The starting design is a 93-residue helical minibinder aimed at a ParB/Sulfiredoxin domain-containing protein from Streptomyces. It lays its second helix across the target, with the third helping at one end.

Target: MSRYTGTLPTGLLNDQQIRPGSWPTWAAVRRDFDRHREDRKTLAELTASIRKAGQREPVDLEVDDDRLGVRLADGHHRALVLMDLGIAEFTFTWCEVGFWSVKKQHKPFPYHLLGL

Starting binder: PPREPSADDVREVAEAVAALIRAAERARARARRERRSVEEKARTVHKLRKRLRKLRRRLFERLAEQGVDEEGLDRLLKRYHARAERALEKILQ

Predicted starting complex, target first:
């Protein structure tokens, strides 16, 4: 079933606006990935792929109803590559924390949480 | 017509989530014993969260296919998801 997808400026991927998932900062994500051969390989493969054909899979955002903000739930390798390559916008899908069902994911993203 | 989640449906969800919670408890114990860094704990939590999301999706799809009301199913899964998330958050502490 098709889910809502949209685009957002890649510059919003930062520690104040769209934070990484379980890591405290984007720098921590990068350090963790740099320490693991498989993650370095994935980053290199995605860099080549995205440079050639652009982003093919949306990243997953999650929104906390308590107004704690927006996090990346999945897609951290793609996010880092898009940032490194200076790609202006990224594509995403989203859901609310605690409501990971198909029906909850088709409504438009609440852009106001990011000042948009 | 869709039906409310049964006691058997609840038990299935509870057992599946309990297995993940036990994995989280083992990961917490290991992280404390080995004095794992914030980054190592975050990596572990991230992997377990991916498992939790996949588990929730599979449970939703299977039970909805069996005729369980989707809104009741979302409420049930939200409750157990929250339990699992609390166990995952303890790994970071």
């Amino acid at each position: 079933m098709s889910r809502y997808t949209g685009t957002l400026p890649t510059g919003l991927l930062n520690d104040q606006q769209i934070r990484p998932g379980s890591w405290p900062t984007w720098a921590a994500v990068r350090r963790d990935f740099d320490r693991h051969r498989e993650d370095r390989k994935t980053l290199a493969e995605l860099t080549a792929s995205i440079r050639k054909a652009g982003q093919r899979e949306p990243v997953d955002l999650e929104v906390d109803d308590d107004r704690l903000g927006v996090r990346l739930a999945d897609g951290h390798h793609r996010a880092l590559v898009l940032m490194d390559l200076g790609i202006a916008e990224f594509t995403f899908t989203w859901c609310e924390v605690g409501f990971w069902s198909v029906k909850k994911q088709h409504k438009p993203f609440p852009y106001h949480l990011l000042g948009l | 017509p869709p039906r409310e989640p049964s006691a058997d449906d609840v038990r299935e969800v509870a057992e599946a989530v309990a297995a993940l919670i036990r994995a989280a408890e083992r990961a917490r114990a290991r992280a404390r014993r080995e004095r794992r860094s914030v980054e190592e704990k975050a990596r572990t939590v991230h992997k377990l969260r991916k498992r939790l999301r996949k588990l929730r999706r599979r449970l939703f799809e299977r039970l909805a296919e069996q005729g369980v009301d989707e809104e009741g199913l979302d409420r049930l899964l939200k409750r157990y998801h929250a339990r699992a998330e609390r166990a995952l958050e303890k790994i970071l502490q």

Early in helix 2, binder E39 forms salt bridges with target R31 and R35, and binder R43 with target D32 and D39. The middle of the helix passes over the target's S22–W23 loop and its strand residues A73 and D74. The far end joins helix 3 against the target's G98–S101 stretch.

All structures and outcomes here are computed predictions, and none has been tested in the lab. Substitutions and headings always refer to binder positions.

## Mutant 1: R49 and K78

R49→G/K78→E likely makes a poorer binder than the running best, here the starting design. Glycine gives up the hydrogen bond from R49 to target S22. In helix 3, K78 rested against target G98 and F99, whereas glutamate only grazes W100. The whole binder also sits differently, and either substitution could be responsible.

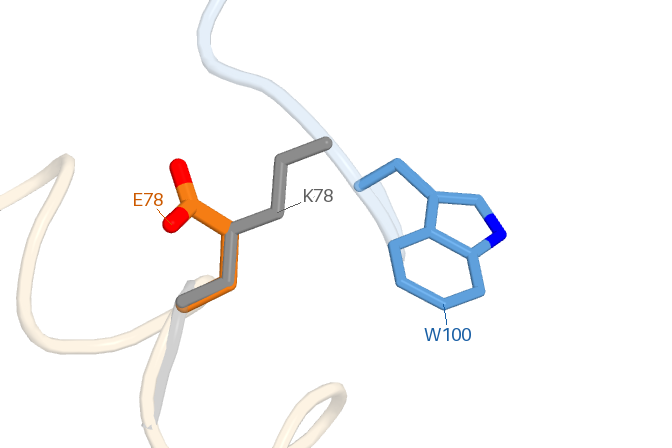
K78→E near target W100, with the old binder overlaid on the new pose; close-ups show the old side chain in gray, the new in orange and target residues in blue. Dashes in these pictures mark polar contacts in a single prediction; the discussion ignores those that don't recur across predictions.

## Mutant 2: A42 and R56

A42→G/R56→Q brings a possible affinity gain. A42 lay against target S22 and W23, which glycine only brushes, but nearby binder E39 gains a backbone hydrogen bond to W23. Q56 trades arginine's contacts with target G98 and F99 for packing on W100. In helix 3, binder L77 now meets W100 too, and binder D74 meets F99. Smaller side chains may let the helices settle more snugly, though the credit can't be divided. Both substitutions carry forward.

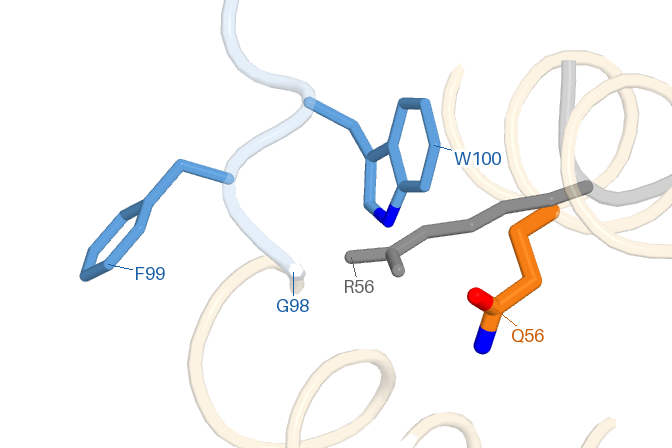
R56→Q beside target G98, F99 and W100.

## Mutant 3: R43 and R57

Following R43→N/R57→F, the complex shows severely impaired predicted binding, with no reliable placement of the binder. R43 had packed against target D32 and H36 and paired with the acidic D32 and D39, a job for which asparagine is short and uncharged. R57 had no stable partner, so position 43 is the likelier culprit, though this pair can't establish that.

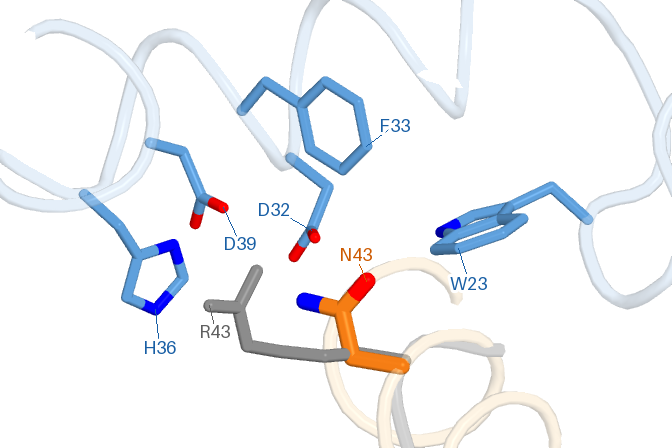
R43→N overlaid on the earlier pose, among target W23, D32, F33, H36 and D39.

## Mutant 4: R57 and E70

All told, the R57→I/E70→R variant is predicted to bind much more weakly. Isoleucine makes only glancing contact with target S101, while R70 gives up the packing that E70 had there. Binder K50 loses its salt bridge to target D74, and the binder's own D74 loses its backbone hydrogen bonds to target W100 and S101. A positive charge at 70 may be unwelcome near the target's K103 and K104.

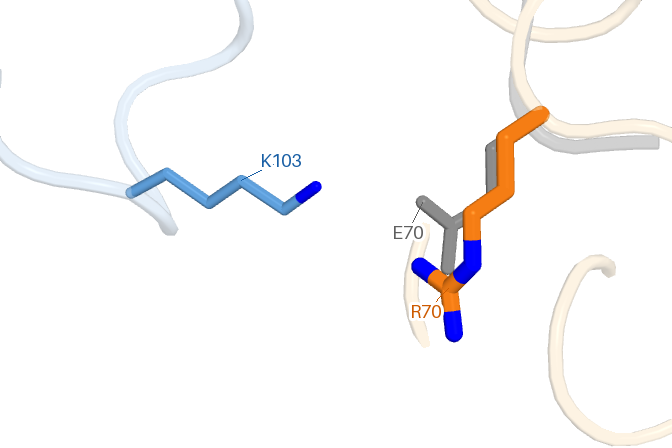
E70→R near target K103, with the old binder overlaid on the new pose.

## Mutant 5: K90

K90→P leaves the binder's modelled hold on the target tighter. Neither lysine nor proline, near the end of helix 3, makes a lasting contact with the target, and a salt bridge from binder E85 to target R71 disappears. Proline may reshape the end of the helix, but the contacts don't explain the gain. P90 joins the running best.

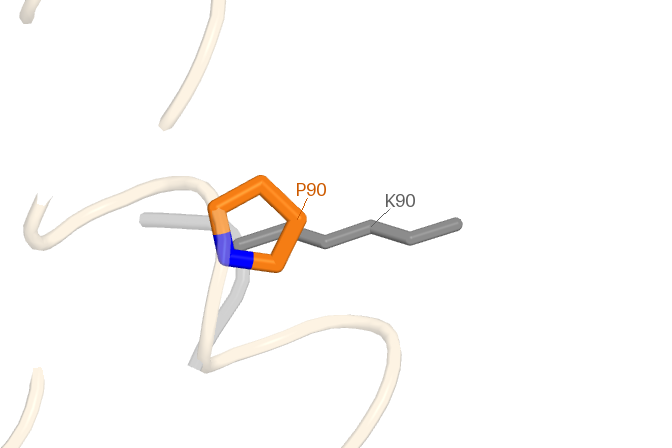
K90→P, with no target residue close enough to draw.

## Mutant 6: E39 and L92

Predicted binding strength for E39→R/L92→W is far lower than for the running best, and no dependable pose emerges. E39 sat against target A28, R31 and D32, with salt bridges to R31 and R35. Arginine would bring a positive charge to those same arginines, a plausible source of repulsion. L92 only skimmed target S22, although a bulky tryptophan there could add to the trouble.

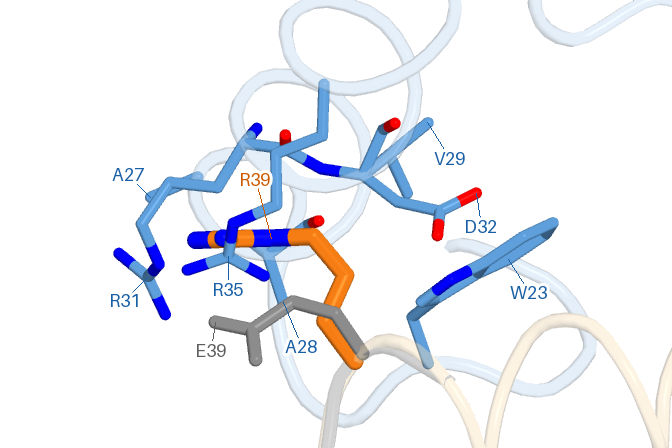
E39→R overlaid on the earlier pose, near target W23, A28, R31, D32 and R35.

## Mutant 7: R43

R43→Y likely makes a much poorer binder. Tyrosine finds no stable contact, and the binder adopts another pose. As a lone substitution, this shows how much the prediction depends on R43. A large ring with a polar tip apparently can't replace a flexible, positive side chain between target D32 and D39.

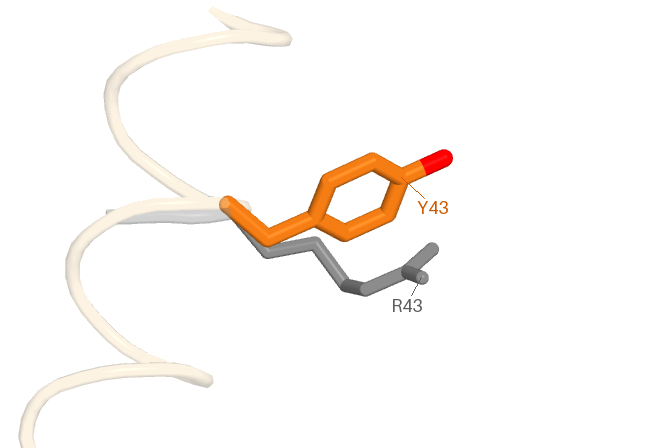
R43→Y with the old binder overlaid on the new pose and no target residue close enough to draw.

## Mutant 8: V45 and L92

V45→M/L92→N points to a large possible affinity loss. Valine packed against target S22, but the longer methionine hardly reaches it, and N92 loses leucine's faint contact with the same residue. Binder E85 regains its salt bridge to target R71, and binder R57 no longer sits close to the like-charged target R3. These modest shifts don't account for so large a drop.

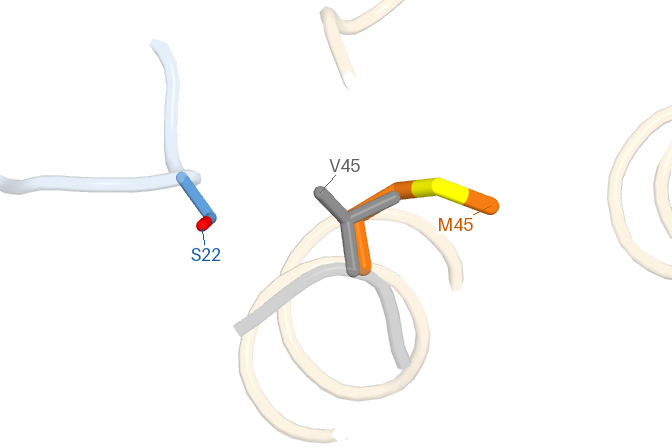
V45→M beside target S22.

## Mutant 9: R43

Following R43→V, the complex shows greatly impaired binding in the model. As with tyrosine, the position loses its hold on target D32, H36 and D39, and the binder moves. Polar, aromatic and small hydrophobic replacements have now all fared badly, which suggests that the site needs arginine's charge and reach.

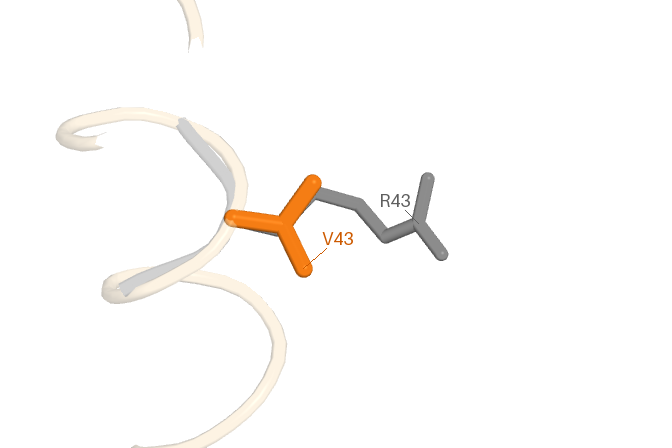
R43→V with the old binder overlaid on the new pose and no target residue close enough to draw.

## Mutant 10: E40 and R57

Overall, E40→D/R57→D is expected to bind the target more strongly. E40 was barely in contact with target D32. The shorter D40 lies near that like charge but forms a salt bridge with target R35, which also gains a hydrogen bond from binder S37. Farther along helix 2, the charge reversal at 57 swaps an unfavorable neighbor, target R3, for a salt bridge with target K103. Either new pairing could help, and both substitutions carry forward.

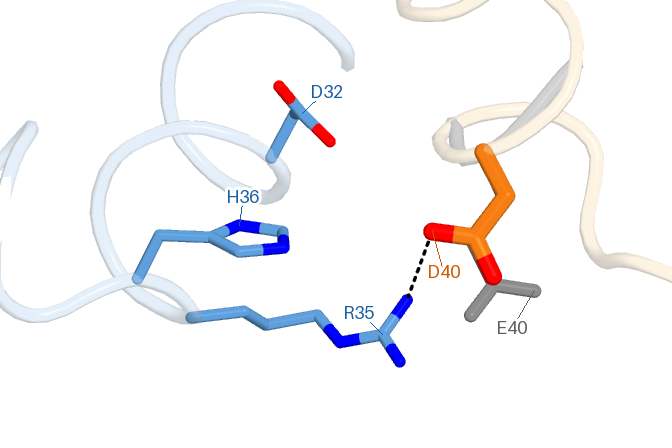
E40→D among target D32, R35 and H36.

## Mutant 11: E39

E39→S leaves the predicted hold on the target much looser. Serine keeps the backbone hydrogen bond to target W23, still touches D32 and adds a hydrogen bond to the A28 backbone. It can't keep the salt bridge or packing with target R31, and the distant link from binder D57 to target K103 also goes. A small neutral side chain seems a poor substitute for a long acidic one here.

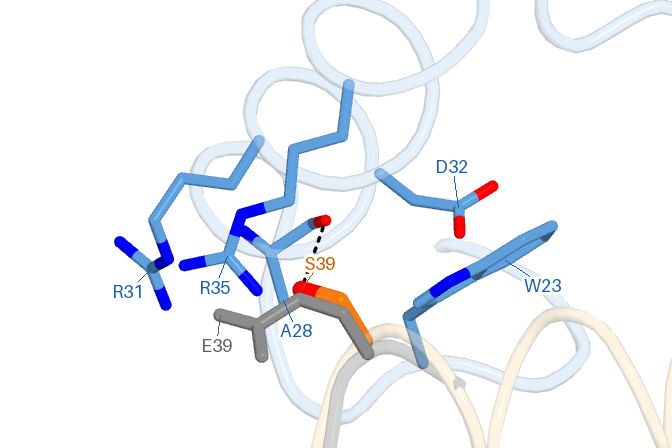
E39→S among target W23, A28, R31, D32 and R35.

## Mutant 12: H46 and K78

Computed binding strength for H46→F/K78→I is lower than for the running best. Phenylalanine keeps histidine's packing on target W23 and also reaches H76. Isoleucine lies against target G98 and F99 but gives up the salt bridge K78 now has with target D65. Binder D57 loses target K103, and binder D74 loses a hydrogen bond to S101. The added hydrophobic contact apparently doesn't repay the polar losses.

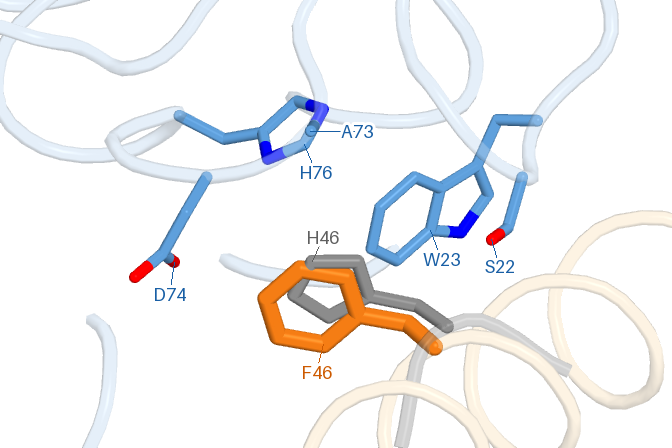
H46→F near target S22, W23, A73, D74 and H76.

## Mutant 13: E39 and D74

E39→D/D74→E is likely a far poorer binder, although both charges are preserved. D39 pairs with target R31 and R35 but loses the backbone hydrogen bond to W23 and some packing. In helix 3, E74 keeps contact with target F99 but drops aspartate's hydrogen bonds to W100 and S101. Binder S37 also lets go of target R35, D57 shifts from K103 to S101, and F60 leaves W100. Side-chain length probably matters at one or both positions.

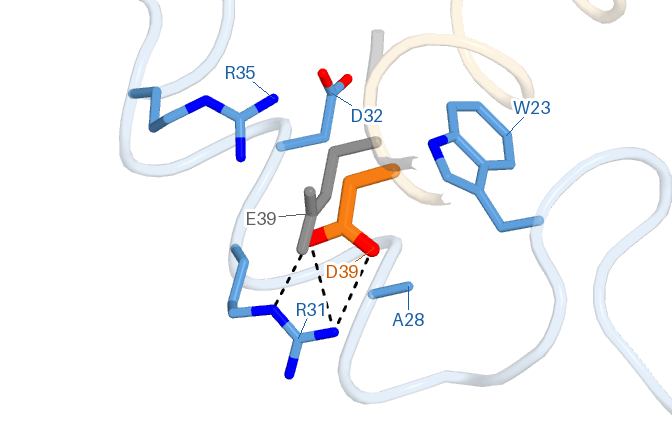
E39→D among target W23, A28, R31, D32 and R35.

## Mutant 14: K50

K50→P signals a steep possible affinity loss, leaving the binder without a trustworthy pose. K50 formed a salt bridge with target D74 from the middle of helix 2. Proline removes that charge and lacks the backbone NH that a helix needs, so it may also kink the main binding surface.

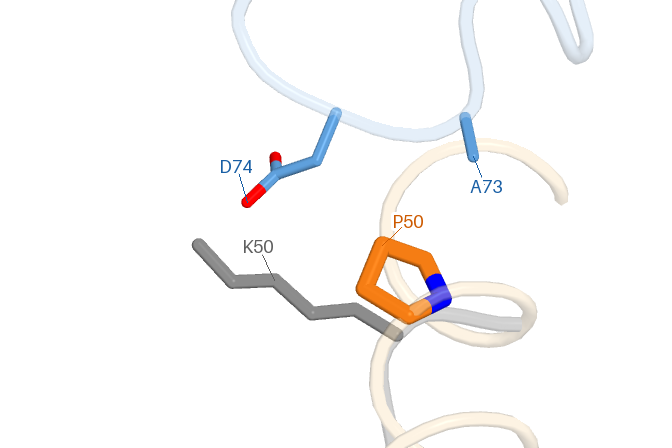
K50→P overlaid on the earlier pose, beside target A73 and D74.

## Mutant 15: G42

Following G42→Y, the complex shows sharply impaired predicted binding. Tyrosine packs against target W23 and P24, more contact than glycine made with this loop. Its binder neighbors pay for it: S37 loses target R35, V38 loses P24, and E39 loses its backbone hydrogen bond to W23. The ring probably props the helix away from the target.

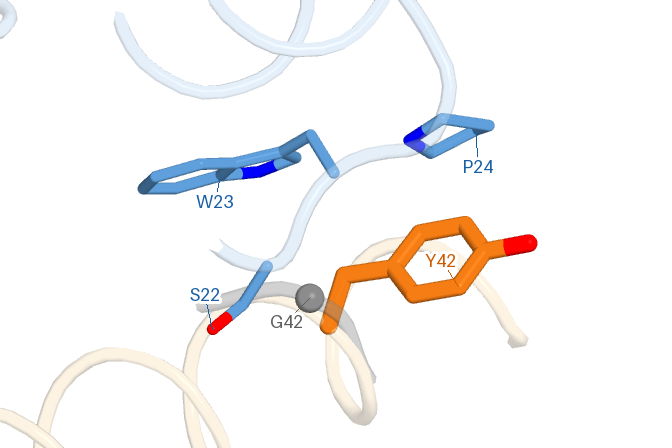
G42→Y against target S22, W23 and P24.

## Mutant 16: K50 and D74

Taken together, K50→R/D74→N is predicted to bind more weakly. Arginine keeps the positive charge but scarcely meets target D74, so the salt bridge goes. Binder N74, like glutamate before it, retains only the packing on target F99. Binder F60 and L77 come off target W100, while D57 moves onto it from K103. Both original side chains seem to have a geometry that close relatives miss, though their effects aren't separated here.

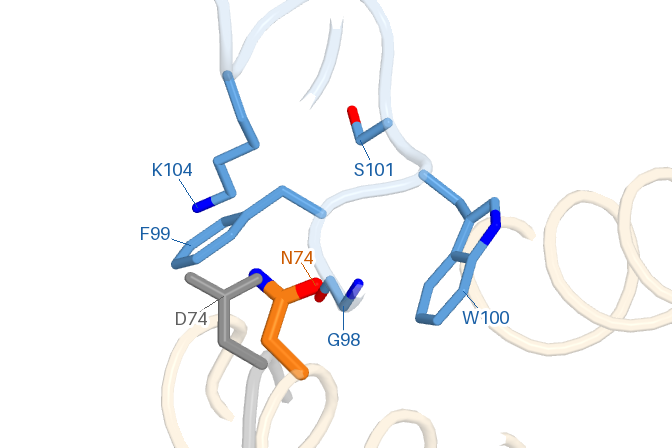
Binder D74→N beside target G98, F99, W100, S101 and K104.

## Mutant 17: F60

F60→H leaves the modelled hold on the target looser. Near the end of helix 2, phenylalanine packed against target W100, S101 and K104, whereas histidine settles on V102. Binder D57 switches from target K103 to S101, and binder D74 loses its contacts with G98 and the W100 backbone. The smaller, more polar ring probably suits the tryptophan surface less well.

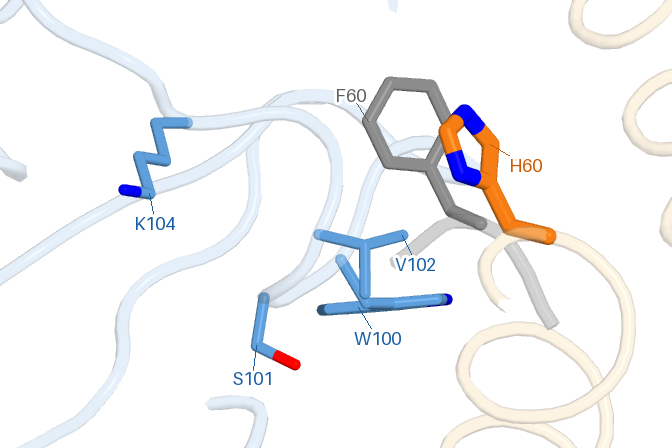
F60→H near target W100, S101, V102 and K104.

## What the target wants

The best design overall is mutant 10, which carries E40→D/A42→G/R56→Q/R57→D/K90→P. It is predicted to bind far better than the starting design, with a confidently modelled interface.

Final binder: PPREPSADDVREVAEAVAALIRAAERARARARRERRSVEDKGRTVHKLRKRLRKLQDRLFERLAEQGVDEEGLDRLLKRYHARAERALEPILQ

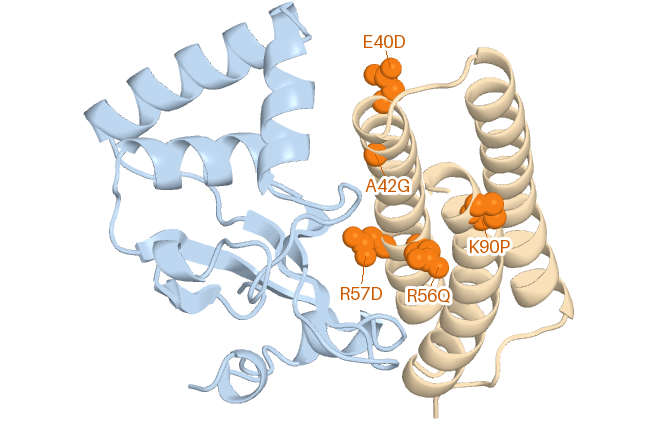
The final complex, with the target in pale blue, the binder in pale orange and side chains that differ from the start as orange spheres.

The predictions favor matched charges early in helix 2. The clearest cases are arginine at binder position 43, facing target D32 and D39, and glutamate at 39, facing target R31, with binder D40 pairing with target R35 alongside. Position 42 should stay very small where the helix crosses target W23. Farther along, binder V45 and R49 meet target S22, H46 meets W23, and K50 pairs with target D74, though most were tested only in combination.

At the other end, the predictions favor surrounding target W100 with binder Q56, a hydrophobic ring at F60, and L77. Binder D74 supplies a short acidic side chain for hydrogen bonds to that stretch of backbone. Binder D57 and E70 complement target K103 and K104, and binder K78 pairs with target D65. P90 is favored for reasons the contacts don't reveal.

The things to avoid are neutral residues at 39 or 43, bulk at 42, proline in the middle of helix 2, and histidine at 60. Even conservative swaps deserve caution, since a mutant that keeps its charges or adds a contact can still be predicted to bind more weakly when its neighbors lose theirs.